Target, alanine racemase from Faecalibacterium (possibly a single domain of it): MGSVLQVIGIMPLKKNVPHPRTADWKLKTCPECGRECWYQTNNAKLVLRVNPDMKFVCSECALKAGRN

Starting nanobody, numbered sequentially along the chain: QVQLQESGGGLVQAGGSLRLSCAASGSLDNVKFMGWYRQAPGKEREFVATIDSDGRTKYADSVKGRFTISRDNAKNTVYLQMNSLKPEDTAVYYCAVAKRPPGFPGVYYFYWGQGTQVTVSS

Modelled complex:
């Protein structure tokens, strides 16, 4: 009995959001699928303070979760 | 924070059925969905089925029509009924709980069980 915690950041796909919504959004590629996404820099700073080892993947790859 | 206990795996002949169970306990506030993922030897872990807090289900194309996910809210338990099993379904099956922590939009906390082996022989 037990569990392993994995914290995953979710990056919107560029195909779904063609233009950055704020100046802190930067283009990145999803490390799992290679598609273009938005890295939301200010949000990422907040969550990385608490979860410094977390990965950021696109919304579609987040559903596939558990990649080690 | 979250404890997961999978059961129901084993060896079964092709065409057979198995039912997996996953009991969740601990801090279950803000659960977005629960589900099943699997990993075959030499392959990446893949999505199998999820059920969200509204009871909506999603399935991988490879299992639609053969697998059914369900939930017993009173026991915080999800089930995966696997029918018409094929050798290709052989994998370690992992239960997962996904939470959305308050104050951190765009983040999932995934809690993963230890896995249960399913082996389908021809």
């Amino acid at each position: 009995m037990g569990s392993v915690l994995q914290v995953i950041g979710i990056m919107p796909l560029k195909k779904n959001v063609p233009h950055p919504r704020t100046a802190d959004w930067k283009l990145k590629t999803c490390p799992e699928c290679g598609r273009e996404c938005w890295y939301q820099t200010n949000n990422a700073k907040l969550v990385l303070r608490v979860n410094p080892d977390m990965k950021f993947v696109c919304s579609e790859c987040a559903l596939k979760a558990g990649r080690n | 924070q979250v404890q997961l206990q999978e059961s129901g795996g084993g060896l079964v002949q092709a065409g057979g059925s198995l039912r997996l169970s996953c009991a969740a306990s601990g801090s279950l506030d803000n659960v977005k969905f629960m589900g099943w993922y699997r990993q075959a030897p030499g392959k990446e872990r893949e999505f199998v089925a999820t059920i969200d807090s509204d009871g909506r289900t999603k399935y991988a194309d490879s299992v639609k029509g053969r697998f059914t996910i369900s939930r017993d809210n009173a026991k915080n338990t999800v089930y995966l009924q696997m029918n018409s099993l094929k050798p290709e379904d052989t994998a370690v099956y992992y239960c997962a709980v996904a939470k959305r922590p308050p104050g951190f939009p765009g983040v999932y906390y995934f809690y993963w069980g230890q896995g249960t082996q399913v082996t389908v022989s021809s």

All structures and changes in binding reported here were predicted by computation, and none was measured.

## Round 1: three CDR3 positions

Together, F104->M, Y109->L and Y111->T likely left complex formation unaffected, so the starting design remained the reference. M104 took over the contact with target V47. The smaller L109 and T111 both still touched target L5 but lost V7 and S3, respectively. The binder's framework also lost contacts with target G2 and S3, while new ones formed at A62, L63 and K64, possibly in compensation.

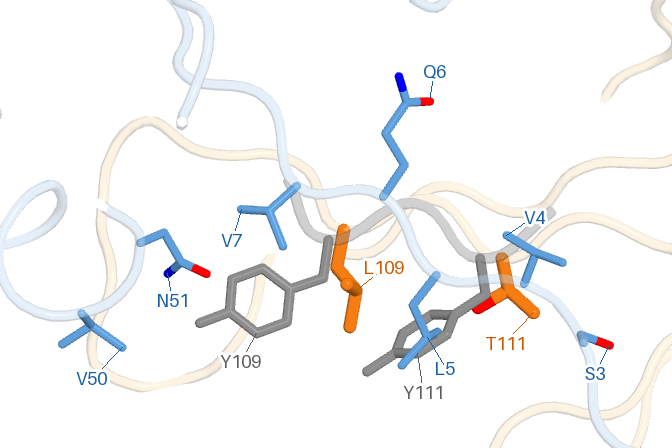
Y109->L and Y111->T near target S3, L5 and V7, with old side chains in gray, new ones in orange and target residues in blue. In every panel, a dashed line is a polar contact in that particular model; a bond that most other predictions lack is treated as absent in the text.

## Round 2: position 109

The Y109->F substitution was predicted to match the reference and was not kept. Phenylalanine lay against target L5 and V7 just as tyrosine had. On these nonpolar strand residues, the hydroxyl appeared to add little.

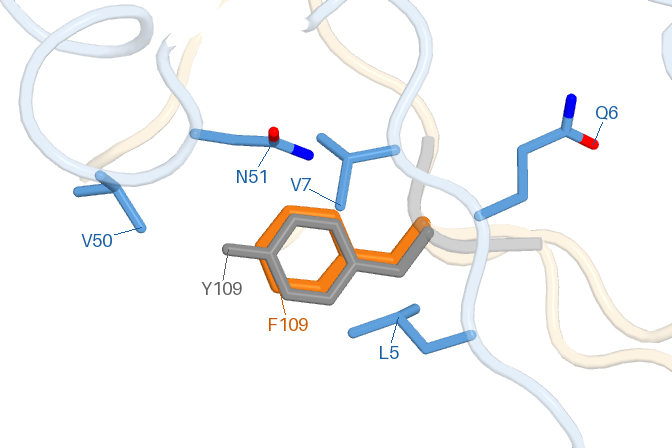
Y109->F beside target L5, Q6 and V7.

## Round 3: position 110

The interaction made by the F110->Y variant kept about the same predicted strength, and the reference stood. In CDR3, F110 had formed a backbone hydrogen bond with target Q6 and rested against I8 and A65. The variant could not be placed reliably, so the role of the added hydroxyl was unclear.

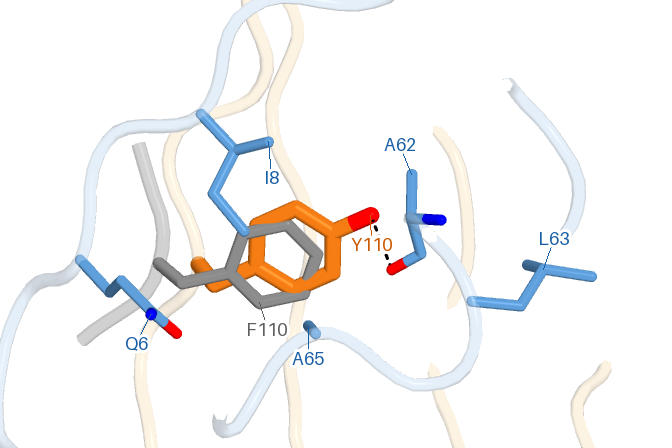
F110->Y near target Q6, I8 and A65.

## Round 4: position 111

Y111->G likely disfavored complex formation and was dropped. The tyrosine had covered target S3 and L5. Glycine removes the side chain and loosens the backbone, and either effect could have mattered, but there was no dependable model of the variant to tell them apart.

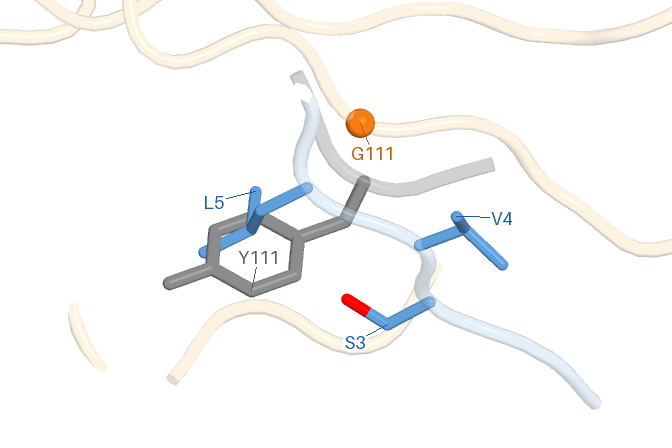
Y111->G beside target S3, V4 and L5.

## Round 5: positions 104, 109 and 110

The set F104->L, Y109->W and F110->M underperformed the reference in the prediction and was discarded. It replaced the rings that had touched target V47, L5 and V7, and I8 and A65, respectively. All three replacements were hydrophobic, suggesting that shape also mattered, but the binding geometry was uncertain and no single substitution could be blamed.

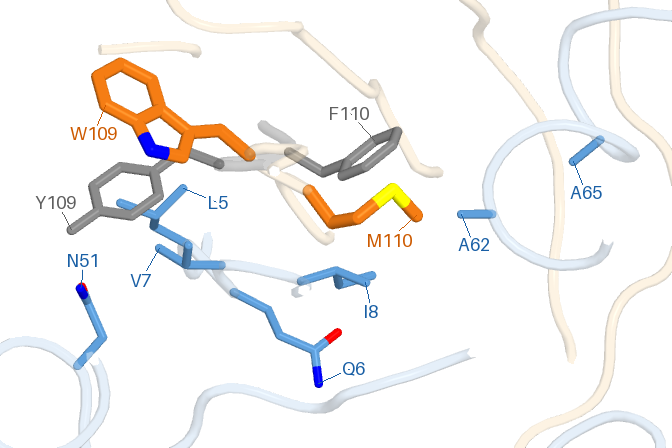
F110->M and Y109->W near target L5, V7, I8 and A65.

## Round 6: positions 98, 108 and 110

With A98->L, Y108->H and F110->Y, the interaction gained predicted strength, and this variant became the reference. Position 98, in CDR3, had no stable target contact before or after. H108 preserved the backbone hydrogen bond to target I8 and the contact with I10. Y110 retained its hold on Q6 and I8 but lost A65. These contacts did not explain the gain. Since F110->Y alone had been neutral, the other two substitutions were the likelier sources.

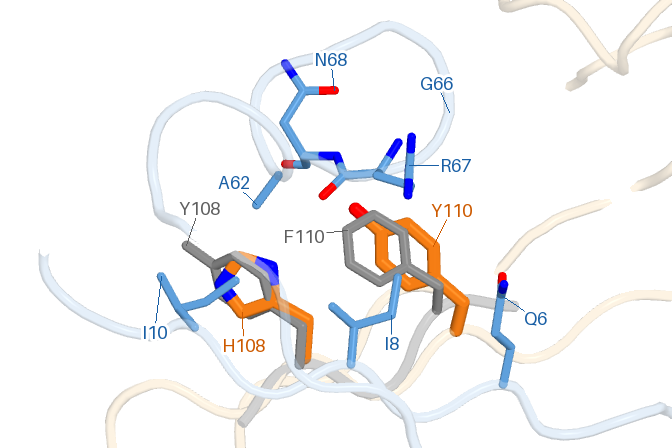
F110->Y and Y108->H near target Q6, I8 and I10.

## Round 7: position 111

Y111->V likely disfavored complex formation strongly, and the reference was retained. The tyrosine had rested on target L5, and the valine variant gave no trustworthy structure. Lost bulk alone was a poor explanation, because the similarly sized threonine had been tolerated within the round 1 set.

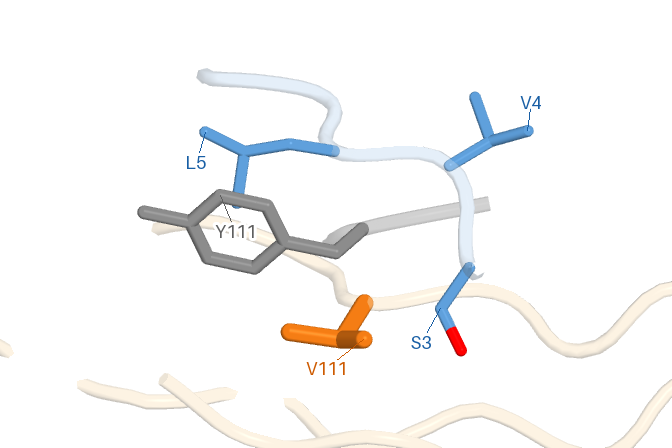
Y111->V beside target S3, V4 and L5.

## Round 8: positions 33, 108 and 109

The set F33->H, H108->F and Y109->W was predicted to fall far below the reference and was not adopted. F33, in CDR1, had made no lasting target contact. H108 had engaged target I8 and I10, while Y109 had touched L5 and V7 and, in this reference, hydrogen-bonded to N51. The variant's placement was unresolved. Tryptophan at 109 had now appeared in two weaker sets and may have been too bulky, though it was never tested alone.

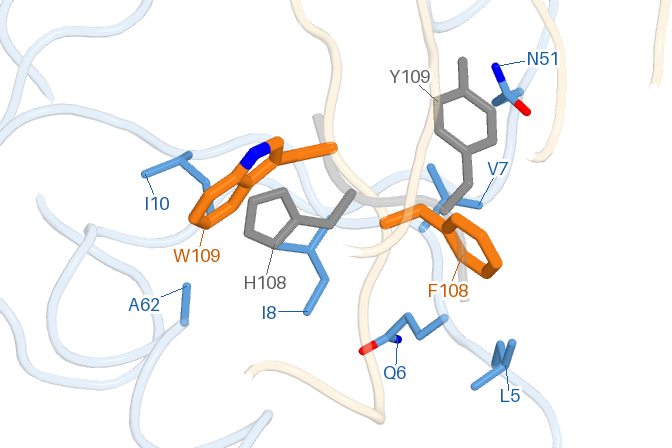
H108->F and Y109->W near target L5, V7, I8, I10 and N51.

## Round 9: position 106

The interaction made by the G106->M variant was computed to be stronger, making it the new reference. This CDR3 glycine had offered only a backbone hydrogen bond to target I10. Methionine kept that bond and reached I10, W25, Y39, Q40, A44 and F56 with its side chain. Its flexible, nonpolar chain probably filled a largely hydrophobic pocket that glycine had left empty. Binder P105 also picked up target W25 and Q40, and framework F47 gained L63.

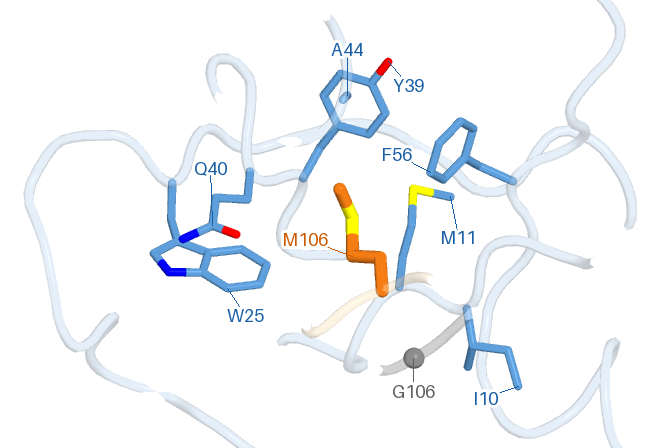
G106->M among target I10, W25, Y39, Q40, A44 and F56.

## Round 10: position 105

P105->E likely made little difference to complex formation and was not carried forward. The proline had leaned on target W25 and Q40. Glutamate kept W25, lost Q40 and formed a salt bridge with R21. The cost of stripping water from the charges, or of losing proline's rigidity, may have cancelled the benefit.

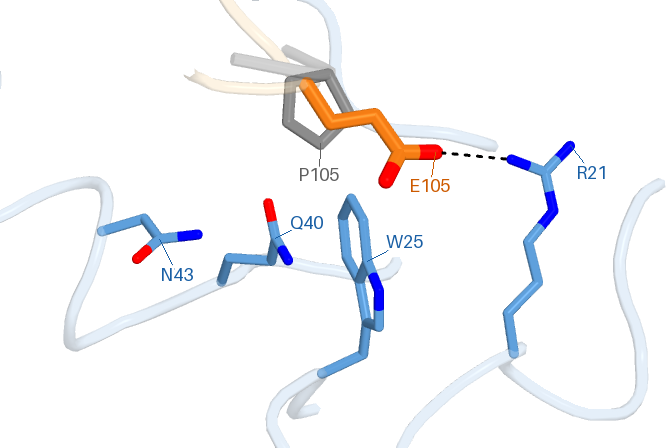
P105->E near target R21, W25 and Q40.

## Round 11: position 110

The reversion Y110->F came out level with the reference in the prediction, so tyrosine stayed. Phenylalanine kept the backbone bond to target Q6, but its ring touched Q6 instead of I8, and the hydrogen bond to the A62 backbone disappeared. As in round 3, the hydroxyl seemed dispensable.

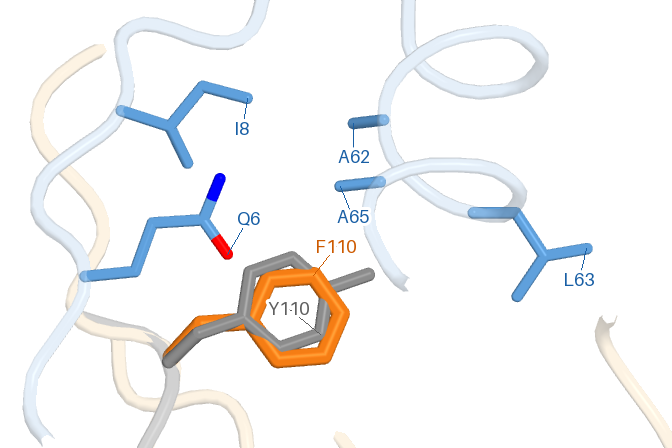
Y110->F near target Q6, I8 and A62.

## Round 12: positions 50, 109 and 110

With T50->V, Y109->D and Y110->L, the interaction lost much of its predicted strength, and the set was rejected. T50, in CDR2, had only grazed target L63, whereas the tyrosines had covered L5, V7 and I8. No reliable structure emerged. A charged aspartate facing nonpolar L5 and V7 was a plausible cause, but it could not be separated from the other substitutions.

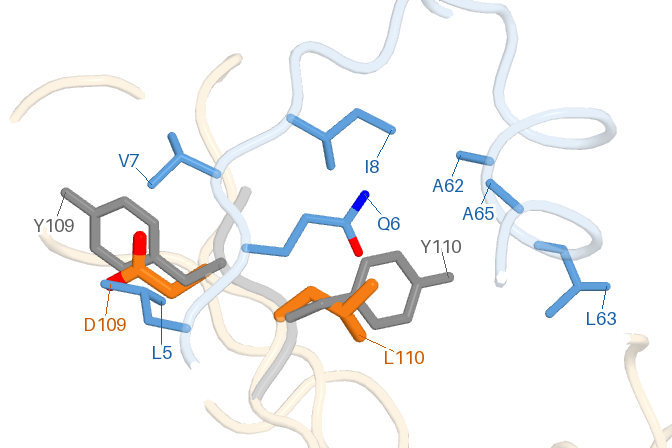
Y110->L and Y109->D near target L5, V7 and I8, with the variant laid onto the earlier design's pose.

## Round 13: position 58

K58->F likely left complex formation about as it was, and the reference was unchanged. This CDR2 lysine had just brushed target L63, and phenylalanine found no steady partner, suggesting a peripheral position. Binder Y37 and Y110 lost hydrogen bonds to the backbone of target L63 and A62, and Y111 lost S3, without an evident penalty.

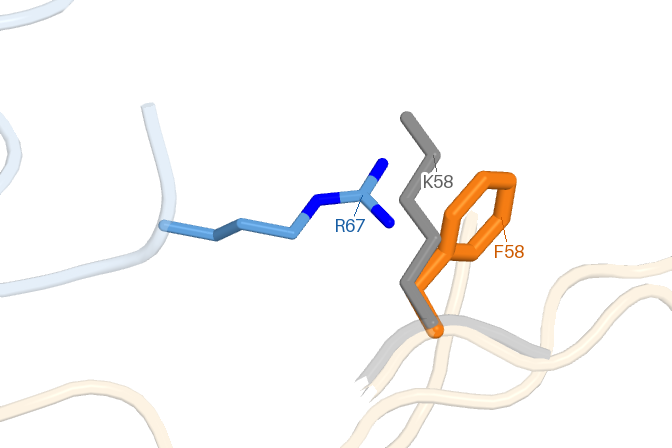
K58->F with target R67, the old binder laid onto the new pose.

## Round 14: positions 105, 110 and 111

The set P105->I, Y110->T and Y111->I was predicted to underperform the reference by a wide margin and was abandoned. The original residues had touched target W25 and Q40; Q6, I8 and A62; and S3 and L5, respectively. The new contacts could not be modelled with confidence. Isoleucine at 111 resembled the poorly tolerated valine, but its share of the loss was unknown.

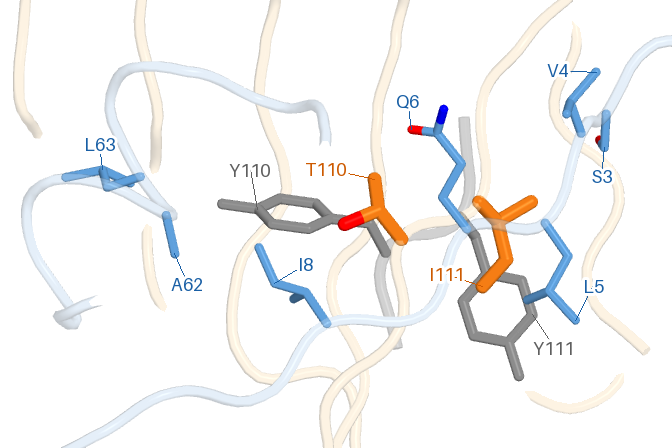
Y110->T and Y111->I near target S3, L5, Q6, I8 and A62.

## Round 15: position 107

The V107->L variant gained predicted binding strength and became the reference. In the previous reference, this CDR3 valine had touched only target V47, on a helix. Leucine held V47 and also reached M54, while binder P105 lost target Q40. The longer side chain probably fitted this hydrophobic patch more fully.

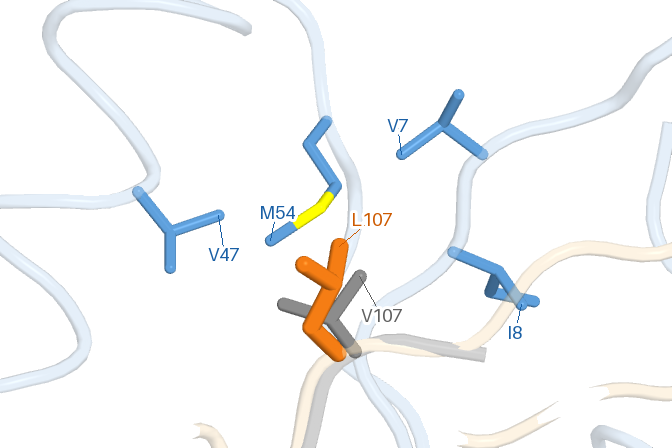
V107->L near target V7, I8, V47 and M54.

## Round 16: position 108

H108->F likely disfavored complex formation, so histidine stayed. Both residues made the backbone bond to target I8 and lay against I10, and binder P105 even gained a contact with target N43. The contacts therefore did not account for the loss.

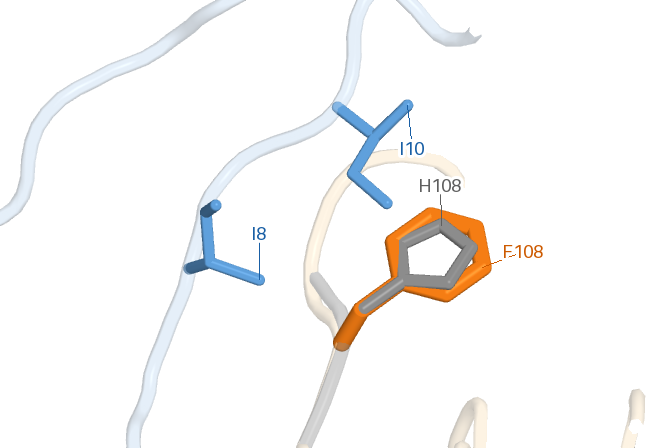
H108->F beside target I8 and I10.

## Round 17: position 109

Y109->S was predicted to trail the reference badly and was discarded. Where tyrosine had sat firmly on target L5 and V7, serine only skimmed L5, Q6 and V7. Given that phenylalanine had been tolerated, as had leucine within a set, the loss most likely came from removing nonpolar cover from this strand.

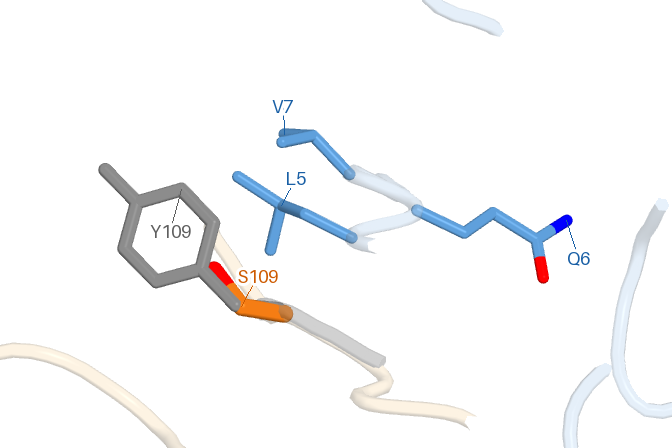
Y109->S beside target L5, Q6 and V7.

## Round 18: position 108

The interaction made by the H108->Y variant lost predicted strength, and the reference was kept. As with phenylalanine, the contacts with target I8 and I10 survived and binder P105 gained target N43. Histidine's smaller, polar ring may have suited the site better, though the contacts did not show why. This reversion suggested that Y108->H had contributed to the gain in round 6.

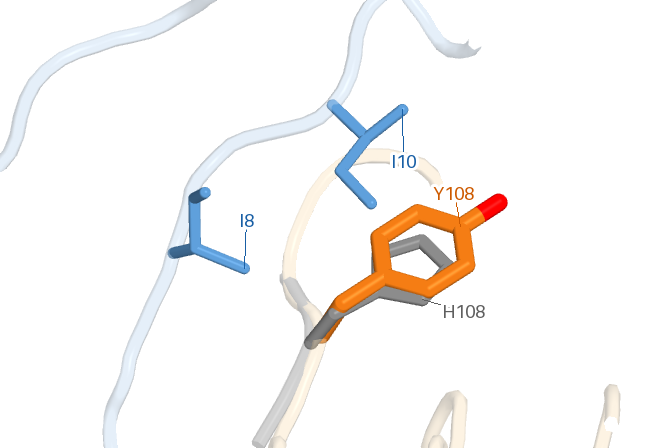
H108->Y beside target I8 and I10.

## The resulting design

The best design came from round 15 and carried A98->L, G106->M, V107->L, Y108->H and F110->Y. It was predicted to bind far better than the starting nanobody, with moderate confidence in the modelled interface.

Final sequence: QVQLQESGGGLVQAGGSLRLSCAASGSLDNVKFMGWYRQAPGKEREFVATIDSDGRTKYADSVKGRFTISRDNAKNTVYLQMNSLKPEDTAVYYCAVLKRPPGFPMLHYYYWGQGTQVTVSS

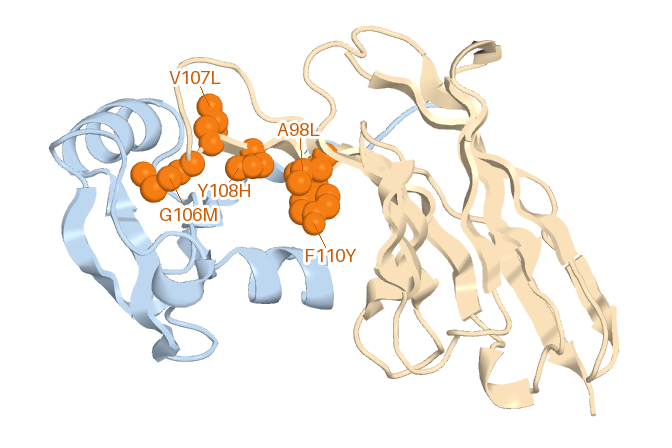
The final complex, with the target in pale blue, the binder in pale orange and the side chains that differ from the start as orange spheres.

## What the target wants from a binder

The predictions favored a binder running alongside the target's N-terminal strand, with backbone hydrogen bonds from M106, H108, Y110 and framework W112 to target I10, I8, Q6 and V4, respectively. Other framework residues, left unchanged throughout, met target M1 to S3 and the region from L63 to G66.

The clearest predicted gains came from hydrophobic reach: methionine at 106 for the pocket around target W25, Y39 and F56, and leucine at 107 for V47 and M54. Position 108 favored histidine over phenylalanine or tyrosine. Position 109 called for a sizeable, mostly nonpolar side chain over target L5 and V7, and both 109 and 110 accepted tyrosine or phenylalanine. Tyrosine was the safest choice at 111. The contribution of L98 was never isolated.

The predictions argued against serine at 109 and glycine or valine at 111. Tryptophan or aspartate at 109, nonaromatic residues at 110 and isoleucine at 111 were suspect, but appeared only in combinations. Neither a salt bridge from 105 nor an aromatic ring at 58 brought a predicted advantage.